# Reading an antibody interface on a helix-turn-helix protein

The target is a Cro/C1-type helix-turn-helix DNA-binding protein from Bacteroidales, possibly one domain of a longer chain. The site runs along a helix near its N-terminus and the following loop, and extends to its C-terminal stretch.

Target sequence: MEKSEVLKKIGSKISELRESRKMSLQDLCDKCDFEKPNLVRIEKGRNNLTIGTLLKICQGLDIKLVDIVDVE

Starting antibody Fv: VH: EVQLLESGGGVVQPGGSLRLSCAASGFTYDLYFMNWVRQAPGRGLEWVSAIDIGTGNIYYADSVKGRFTISRDNSKNTLYLQMNSLRAEDTAVYYCAKADIRITRSGVPTYTGYWGQGTLVTVSS VL: DIVMTQSPLSLPVTPGEPASISCRSSQSLVGTKGKNFLDWYLQKPGQSPQLLIYLASNRFSGVPDRFSGSGSGTDFTLKISRVEAEDVGVYYCMQIRSKANTFGQGTRLEIK

Backbone model:
């Protein structure tokens, strides 16, 4: 699976999980200490993600890393 | 098996207070909402409040904001609804309900929904 | 709050015949990924409610395949392909799109 496809799938799962938790983009940004444009790019799969960034998102959603990285 | 058991219902005068409890067991998931839903006699369902157990985020219906407080006991897996300034229109059976959220590998959420048997609250003079 | 409107409110049905229940929301229930945040519940006489359909069209585990949900945006439908006696009760839609959930008024399904 190509990197861009993986990033889009991860971003889509983050968006789905955020919405299923009734959180706005700003709500998750506040929990993660992110700027909103960065989270928008992450959810669209347009940013290369570090493990540190993924862990912040997992903390903000109170989920495990496997919940968003299991995309294959 | 998920089991939800409400308690704490009873008869109370207008302006009074009551605390409902929901004892929960049989859970295997950490990602879920706990809800209070009520049903006045002969009437439809009305959602009252929810807590996202994972994030701690809390939500209320406008009809109960400022009067009702949802909370949980960290040690007992027990959900509470503290009801203050009770009114006749708060008379209802109160249900505790659990909504689990799972995201599949394809990113599609799946939901589960479990309900207790309800506890009756009567507000009358 | 998002207002949910069901029709009909009373639905007498002959056993073996289809039934259809409509639910309309005052605002779109579509999320940014195209999911519709709408659930269907059944409350059988003397029982607690039970989940039938989640996210507009997905049957909950153990729900018979004669139940189906469809619709998008503001208009949703629950269909029962062949009504059975055990299907009697009150059907509710509930939106979960906003922070405050809201139910429709309920549709009482009865055998005539």
């Amino acid at each position: 699976m190509e990197k861009s496809e993986v990033l889009k799938k991860i971003g889509s799962k983050i968006s789905e999980l955020r919405e299923s938790r009734k959180m706005s983009l700003q709500d998750l940004c506040d929990k993660c200490d992110f700027e909103k444009p960065n989270l928008v790019r992450i959810e669209k799969g347009r940013n290369n993600l570090t493990i540190g960034t993924l862990l912040k998102i997992c903390q903000g959603l109170d989920i495990k890393l496997v919940d968003i990285v299991d995309v294959e | 098996e998920v089991q939800l058991l409400e308690s704490g219902g009873g008869v109370v005068q207008p302006g009074g207070s009551l605390r409902l409890s929901c004892a929960a067991s049989g859970f295997t998931y950490d990602l879920y909402f706990m809800n209070w839903v009520r049903q006045a006699p002969g009437r439809g369902l009305e959602w009252v409040s929810a807590i996202d157990i994972g994030t701690g985020n809390i939500y209320y219906a406008d009809s109960v904001k400022g009067r009702f407080t949802i909370s949980r006991d960290n040690s007992k897996n027990t959900l509470y609804l503290q009801m203050n300034s009770l009114r006749a229109e708060d008379t209802a059976v109160y249900y505790c309900a659990k909504a689990d959220i799972r995201i599949t590998r394809s990113g599609v959420p799946t939901y589960t929904g479990y309900w207790g048997q309800g506890t009756l609250v009567t507000v009358s003079s | 709050d998002i207002v949910m409107t069901q029709s009909p409110l009373s639905l007498p049905v002959t056993p073996g015949e289809p039934a259809s229940i409509s639910c309309r929301s005052s605002q779109s229930l579509v999320g940014t990924k195209g999911k519709n945040f709408l659930d269907w519940y059944l409350q059988k006489p003397g029982q607690s409610p039970q989940l039938l359909i989640y996210l507009a069209s997905n049957r909950f585990s153990g729900v018979p395949d004669r139940f189906s949900g469809s619709g998008s945006g503001t208009d949703f439908t629950l269909k029962i392909s062949r009504v059975e006696a055990e299907d009697v009760g009150v059907y509710y839609c509930m939106q979960i799109r906003s922070k405050a959930n809201t139910f429709g008024q309920g549709t009482r399904l009865e055998i005539k």

Binder residues are marked HC (heavy chain) or LC (light chain), and unmarked residues belong to the target. Numbering is sequential along each chain. All structures and effects here are computed, and none has been confirmed by experiment. Each design is compared with the parent, the best design up to that point.

## Around Arg21 and Lys22

What happens with HC L31D, in CDR-H1?

Prediction: Binding is expected to be greatly reduced. HC Leu31 packs against Arg21 and Ile63, and with aspartate the complex cannot be modelled confidently. A carboxylate might seem a good partner for arginine, but this spot probably needs nonpolar surface.

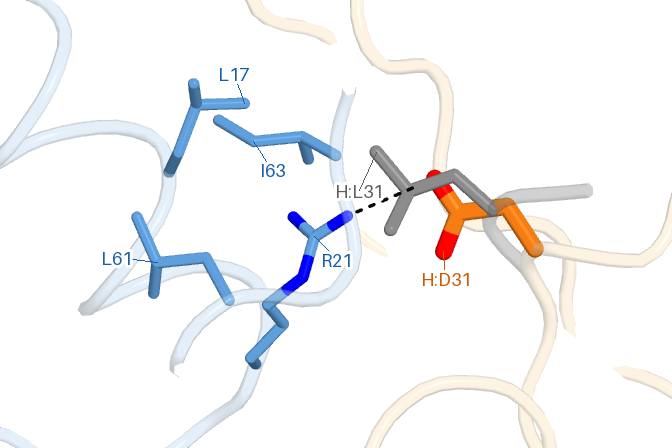
HC L31D near Leu17, Arg21, Leu61 and Ile63, with the old side chain gray, the new one orange and target residues blue. Throughout, dashed lines are the polar contacts of just the one model drawn; the discussion ignores those that don't recur across predictions.

How does HC N57I+Y59F+R105L with LC N101I fare?

Prediction: It underperforms badly in silico, with no reliable pose. In the parent, HC Asn57 is peripheral, HC Tyr59 rests on Lys22, HC Arg105 forms a salt bridge with Asp70, and LC Asn101 hydrogen-bonds to Lys22. The replacements can make neither side-chain bond, though no single substitution can be blamed.

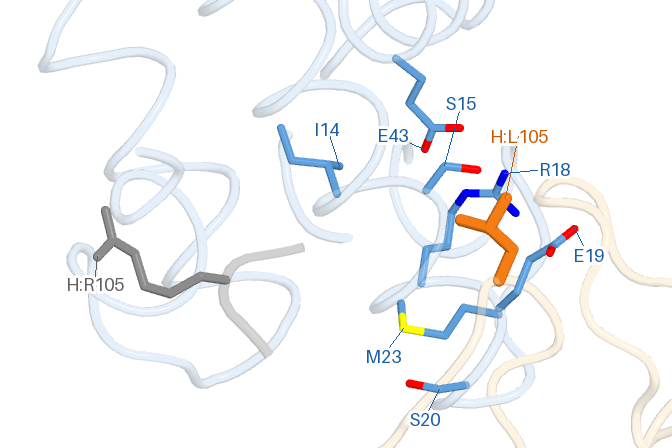
HC R105L, overlaid on the parent's pose, with target residues including Ser15, Arg18 and Glu19.

What about a larger ring in CDR-H1, HC F33W?

Prediction: The substitution is computed to be strongly unfavorable. HC Phe33 lies against Arg21 and Lys22, while tryptophan leaves the binding mode uncertain. The indole may be too bulky for this space.

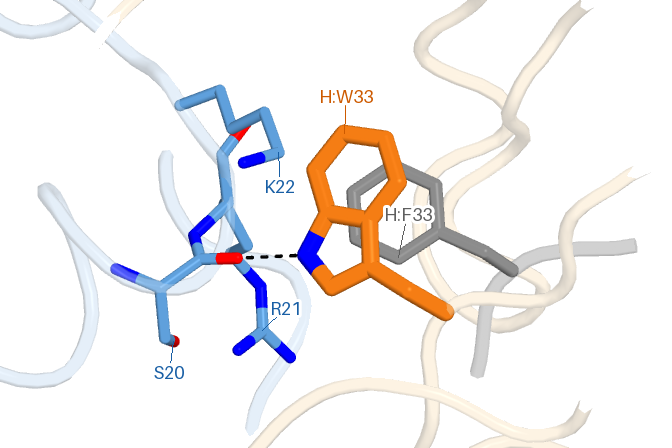
HC F33W beside Ser20, Arg21 and Lys22.

What does LC N101Y do in CDR-L3?

Prediction: It is expected to reduce affinity sharply. The small amide of LC Asn101 accepts a hydrogen bond from Lys22, and no dependable pose emerges with tyrosine. Its hydroxyl sits much farther from the backbone and probably cannot stand in.

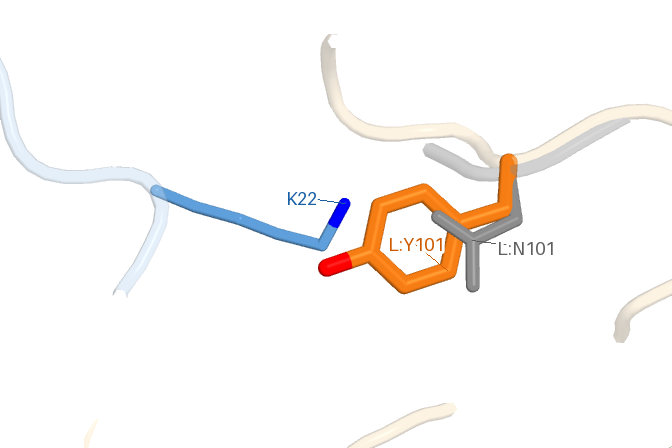
LC N101Y near Lys22, overlaid on the parent's pose.

## The Ser15–Glu19 helix and the loop beyond it

How does HC T55D+Y111H with LC G31A+T32N compare?

Prediction: Modelled binding is much reduced, and the antibody's placement becomes uncertain. Three of the original residues only graze the target, but LC Thr32 hydrogen-bonds to Ser15 and Glu19. Losing its hydroxyl is a plausible cause, although the others may contribute.

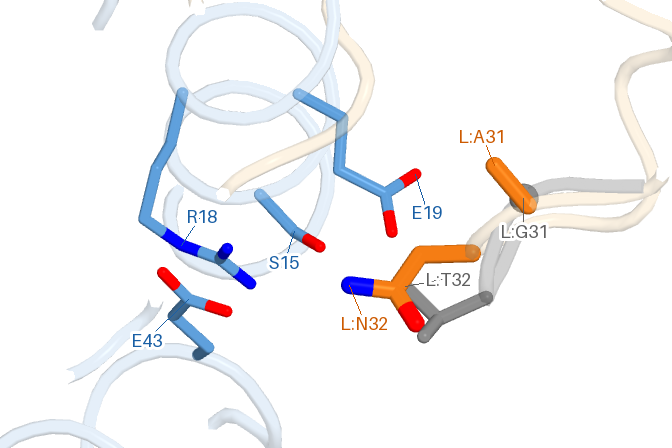
LC G31A+T32N near Ser15, Arg18 and Glu19, overlaid on the parent's pose.

What follows from LC I96Q, in CDR-L3?

Prediction: Computed binding is essentially unchanged, and the parent is kept. Both isoleucine and glutamine hydrogen-bond to Lys22 through their backbone, which may explain why this swap is tolerated.

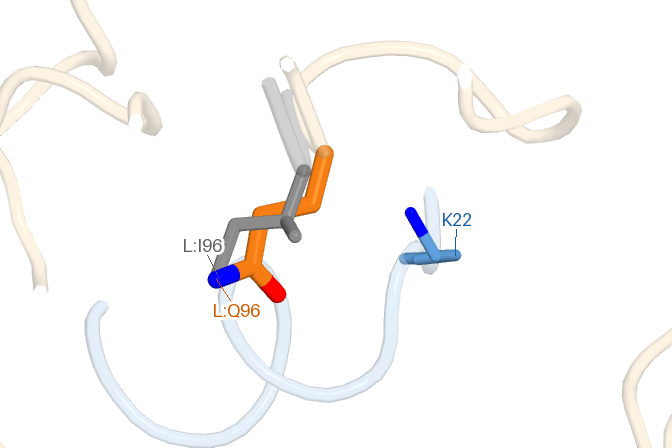
LC I96Q beside Lys22.

What is the effect of HC T55D+I101Q with LC T32R+F37S?

Prediction: The design falls far below the parent in silico and has no trustworthy pose. Besides charging the peripheral HC Thr55, it replaces HC Ile101, which packs on Ser20, and LC Thr32 and LC Phe37, which both meet Glu19. Arginine could in principle pair with Glu19, but the set gives up a hydroxyl and two nonpolar surfaces.

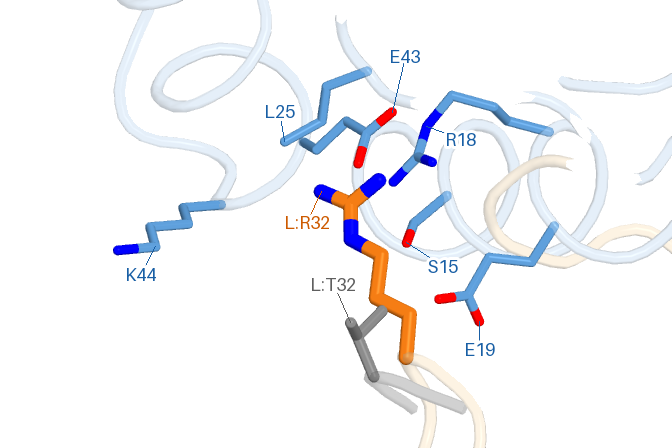
LC T32R near Ser15, Arg18 and Glu19, overlaid on the parent's pose.

## CDR-H3 and the helix face

What happens when CDR-H3 receives HC G107H?

Prediction: The substitution is expected to enhance affinity, and this design becomes the parent. The histidine only brushes Glu16, much as the glycine brushed Lys13 and Glu16. Elsewhere, HC Ile103 gains packing on Asp67, and HC Arg105 gains packing on Val71 and a backbone hydrogen bond to Lys13, while HC Ile101 loses its packing on Ser20. The benefit may therefore come from reshaping the loop.

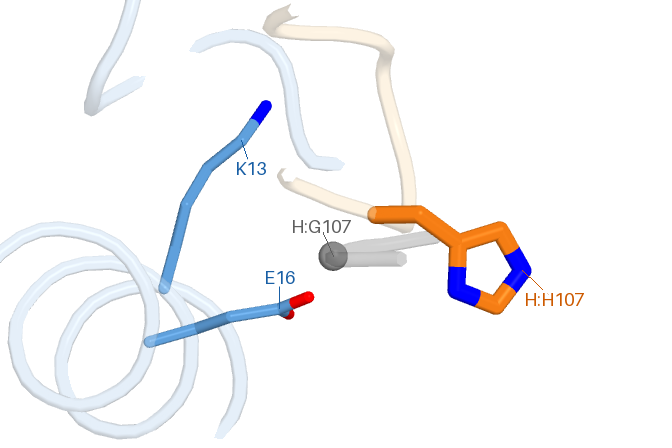
HC G107H near Lys13 and Glu16.

How does HC V108L+T110N with LC R97I+N101D perform?

Prediction: The combination is computed to be highly unfavorable. HC Asn110 gains a hydrogen bond to the Ser20 backbone, and LC Asp101 turns a hydrogen bond with Lys22 into a salt bridge. However, HC Leu108 keeps only the valine's packing, losing its backbone bonds to Glu16 and Ser20, and LC Ile97 gives up the arginine's salt bridge with Glu19. HC Tyr59, HC Arg105 and LC Lys35 also lose contacts, so the losses apparently outweigh the gains.

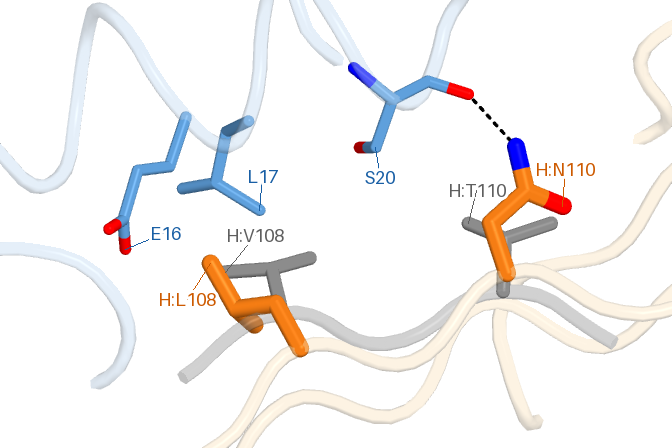
HC V108L+T110N against Glu16, Leu17 and Ser20.

## CDR-L3 and the edges of the site

What about LC K99F, in CDR-L3?

Prediction: Expected affinity drops steeply. LC Lys99 forms a salt bridge with Asp27, and the phenylalanine design cannot be placed with confidence. An uncharged ring is probably a poor partner for that carboxylate.

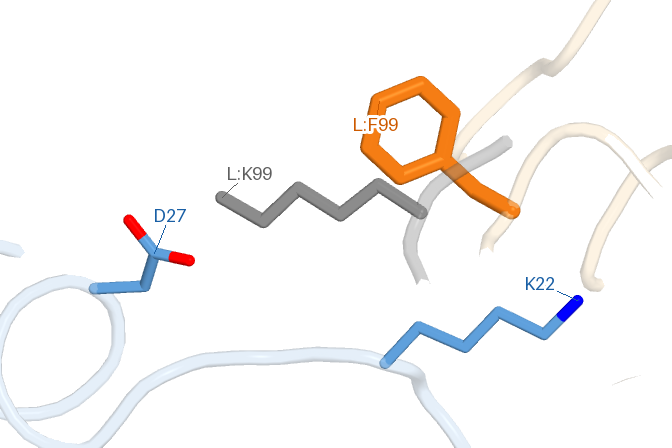
LC K99F near Lys22 and Asp27.

What does HC D30Y do in CDR-H1?

Prediction: It underperforms by a wide margin in silico. HC Asp30 has no steady contact, and the tyrosine merely skims Asp62 and Lys64. Meanwhile HC Leu31 loses its packing on Arg21, suggesting that in this parent the ring disturbs its neighbor for little return.

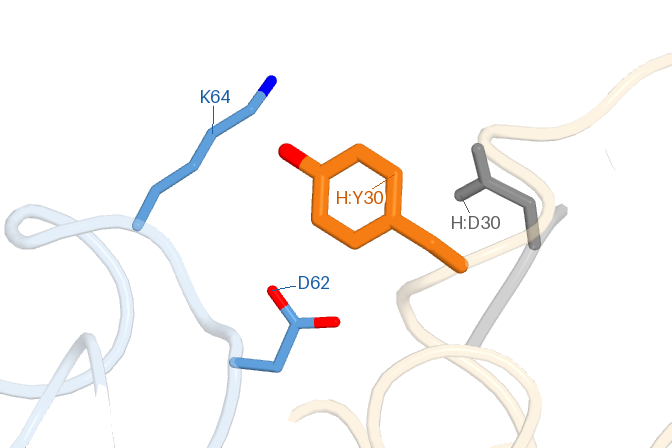
HC D30Y near Asp62 and Lys64.

How does LC I96T compare with the parent?

Prediction: Modelled binding is strongly reduced. The backbone hydrogen bond to Lys22, which glutamine preserved, is gone, and HC Leu31 again loses its packing on Arg21. A side chain can evidently influence a backbone contact, though the contacts do not reveal why threonine does.

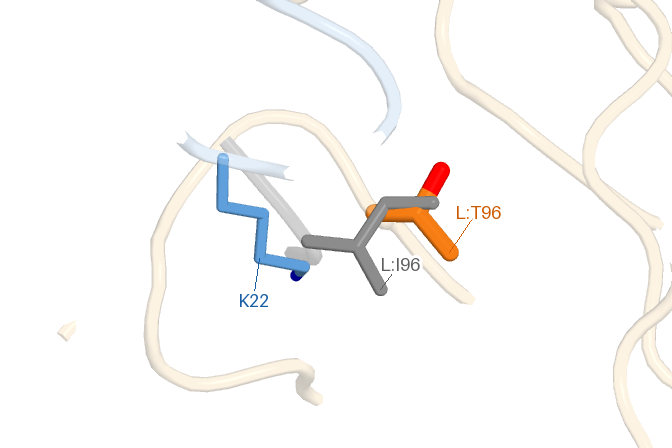
LC I96T beside Lys22.

## CDR-L1 and the Asp62–Asp67 stretch

What comes of LC G31K+K35N+F37N+K99M?

Prediction: The set is expected to reduce affinity greatly, and it yields no credible pose. LC Gly31 and LC Phe37 touch Glu19 only lightly in this parent, but LC Lys35 pairs with Glu16 and hydrogen-bonds to Ser20, and LC Lys99 pairs with Asp27. Removing both salt bridges is a likely cause, and the added lysine does not compensate.

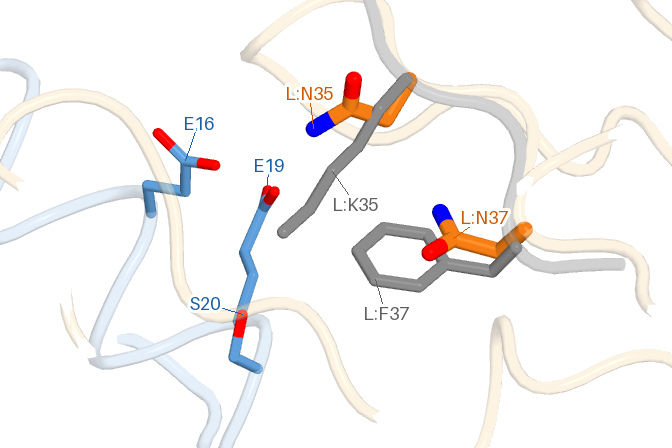
LC K35N+F37N near Glu16, Glu19 and Ser20, overlaid on the parent's pose.

How does HC D30Y+G54K with LC T32S+K33Q fare?

Prediction: Computed binding is improved, making this the new parent. HC Tyr30 now packs on Ile63, Lys64 and Asp67, hydrogen-bonding to Asp67 and the Lys64 backbone. HC Lys54 forms a salt bridge with Asp62, which glycine only grazed. LC Ser32 keeps the threonine's hydrogen bonds, and LC Gln33 trades a salt bridge with Glu16 for hydrogen bonds to Ser12 and Ser15. HC Arg105 loses its Lys13 and Val71 contacts, and LC Lys35 its bond to Ser20.

Since HC D30Y alone was computed to be unfavorable, its fit seems to depend on its companions, perhaps HC Lys54 on the same target stretch. No one substitution can take the credit.

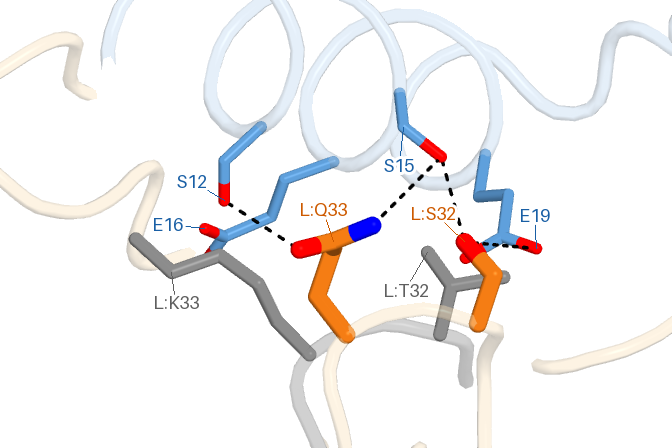
LC T32S+K33Q against Ser12, Ser15, Glu16 and Glu19.

What happens with HC H107R and LC K35R+I96E+K99W together?

Prediction: The design is computed to be very unfavorable, with an unresolved binding mode. In the parent, HC His107 and LC Lys35 lie by Glu16, the LC Ile96 backbone binds Lys22, and LC Lys99 pairs with Asp27. As with phenylalanine and methionine, tryptophan removes that last charge pair, though the other substitutions may also matter.

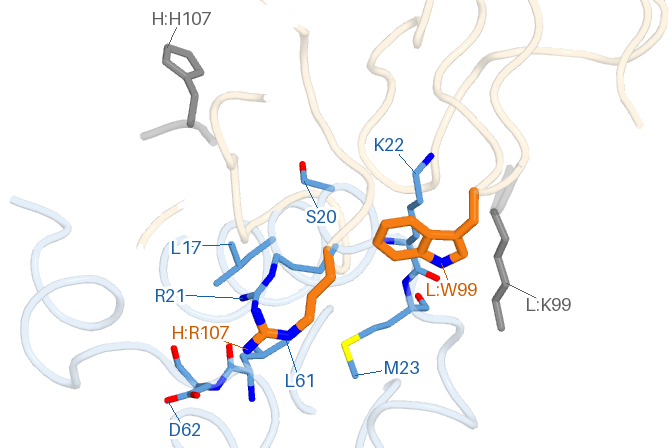
HC H107R and LC K99W, overlaid on the parent's pose, with target residues including Ser20, Arg21 and Lys22.

What is the effect of HC Y30R+T55V+I103T+V108I?

Prediction: It substantially underperforms the parent in silico. HC Arg30 forms a salt bridge with Asp67 but loses the tyrosine's broad packing. HC Thr103 hydrogen-bonds to Asp67 instead of packing on it and Leu17. HC Ile108 keeps Leu17 but loses Glu16, HC Val55 stays peripheral, and HC Leu31 loses its packing on Arg21. The new polar bonds apparently cannot repay the lost packing.

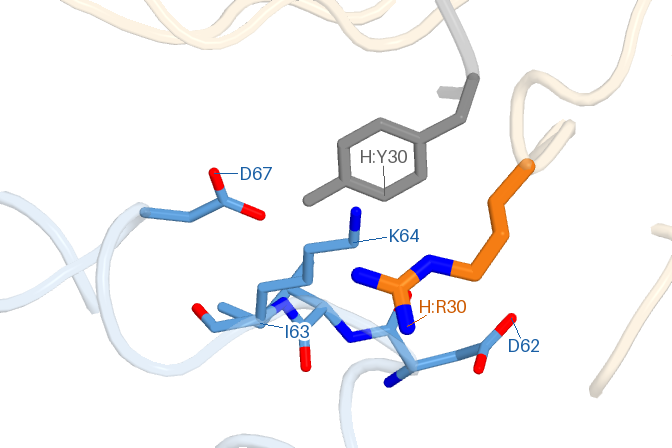
HC Y30R near Asp62, Ile63, Lys64 and Asp67.

## The whole interface

The best design carries HC D30Y+G54K+G107H and LC T32S+K33Q. It far outperforms the start in silico, and its interface is modelled confidently.

Final sequence: VH: EVQLLESGGGVVQPGGSLRLSCAASGFTYYLYFMNWVRQAPGRGLEWVSAIDIKTGNIYYADSVKGRFTISRDNSKNTLYLQMNSLRAEDTAVYYCAKADIRITRSHVPTYTGYWGQGTLVTVSS VL: DIVMTQSPLSLPVTPGEPASISCRSSQSLVGSQGKNFLDWYLQKPGQSPQLLIYLASNRFSGVPDRFSGSGSGTDFTLKISRVEAEDVGVYYCMQIRSKANTFGQGTRLEIK

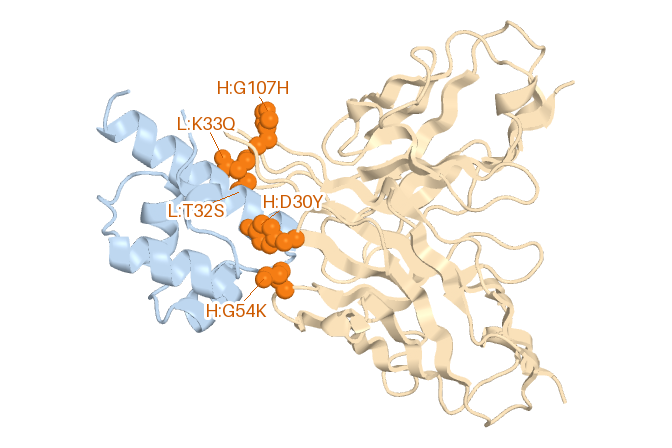
The final complex, with the target pale blue, the binder pale orange and side chains that differ from the start as orange spheres.

The predictions favor a closely fitted center on Arg21 and Lys22: nonpolar HC Leu31 and HC Phe33, acidic HC Asp52 paired with Arg21, and small, polar LC Asn101 bonding to Lys22 alongside the CDR-L3 backbone. Along the helix, they favor aliphatic HC Ile103 and HC Val108 on Leu17, a small hydroxyl at LC position 32 for Ser15 and Glu19, and histidine over glycine at HC position 107.

The target's acidic residues are met by basic ones: LC Arg97 at Glu19, LC Lys99 at Asp27, HC Lys54 at Asp62 and HC Arg105 at Asp70. HC Tyr30 extends the interface over Ile63, Lys64 and Asp67, but is favored only together with HC Lys54, LC Ser32 and LC Gln33.

The predictions argue against larger rings at the center, an acid at HC position 31, threonine at LC position 96, removing the charge opposite Asp27, and giving up packing or backbone bonds for an extra salt bridge.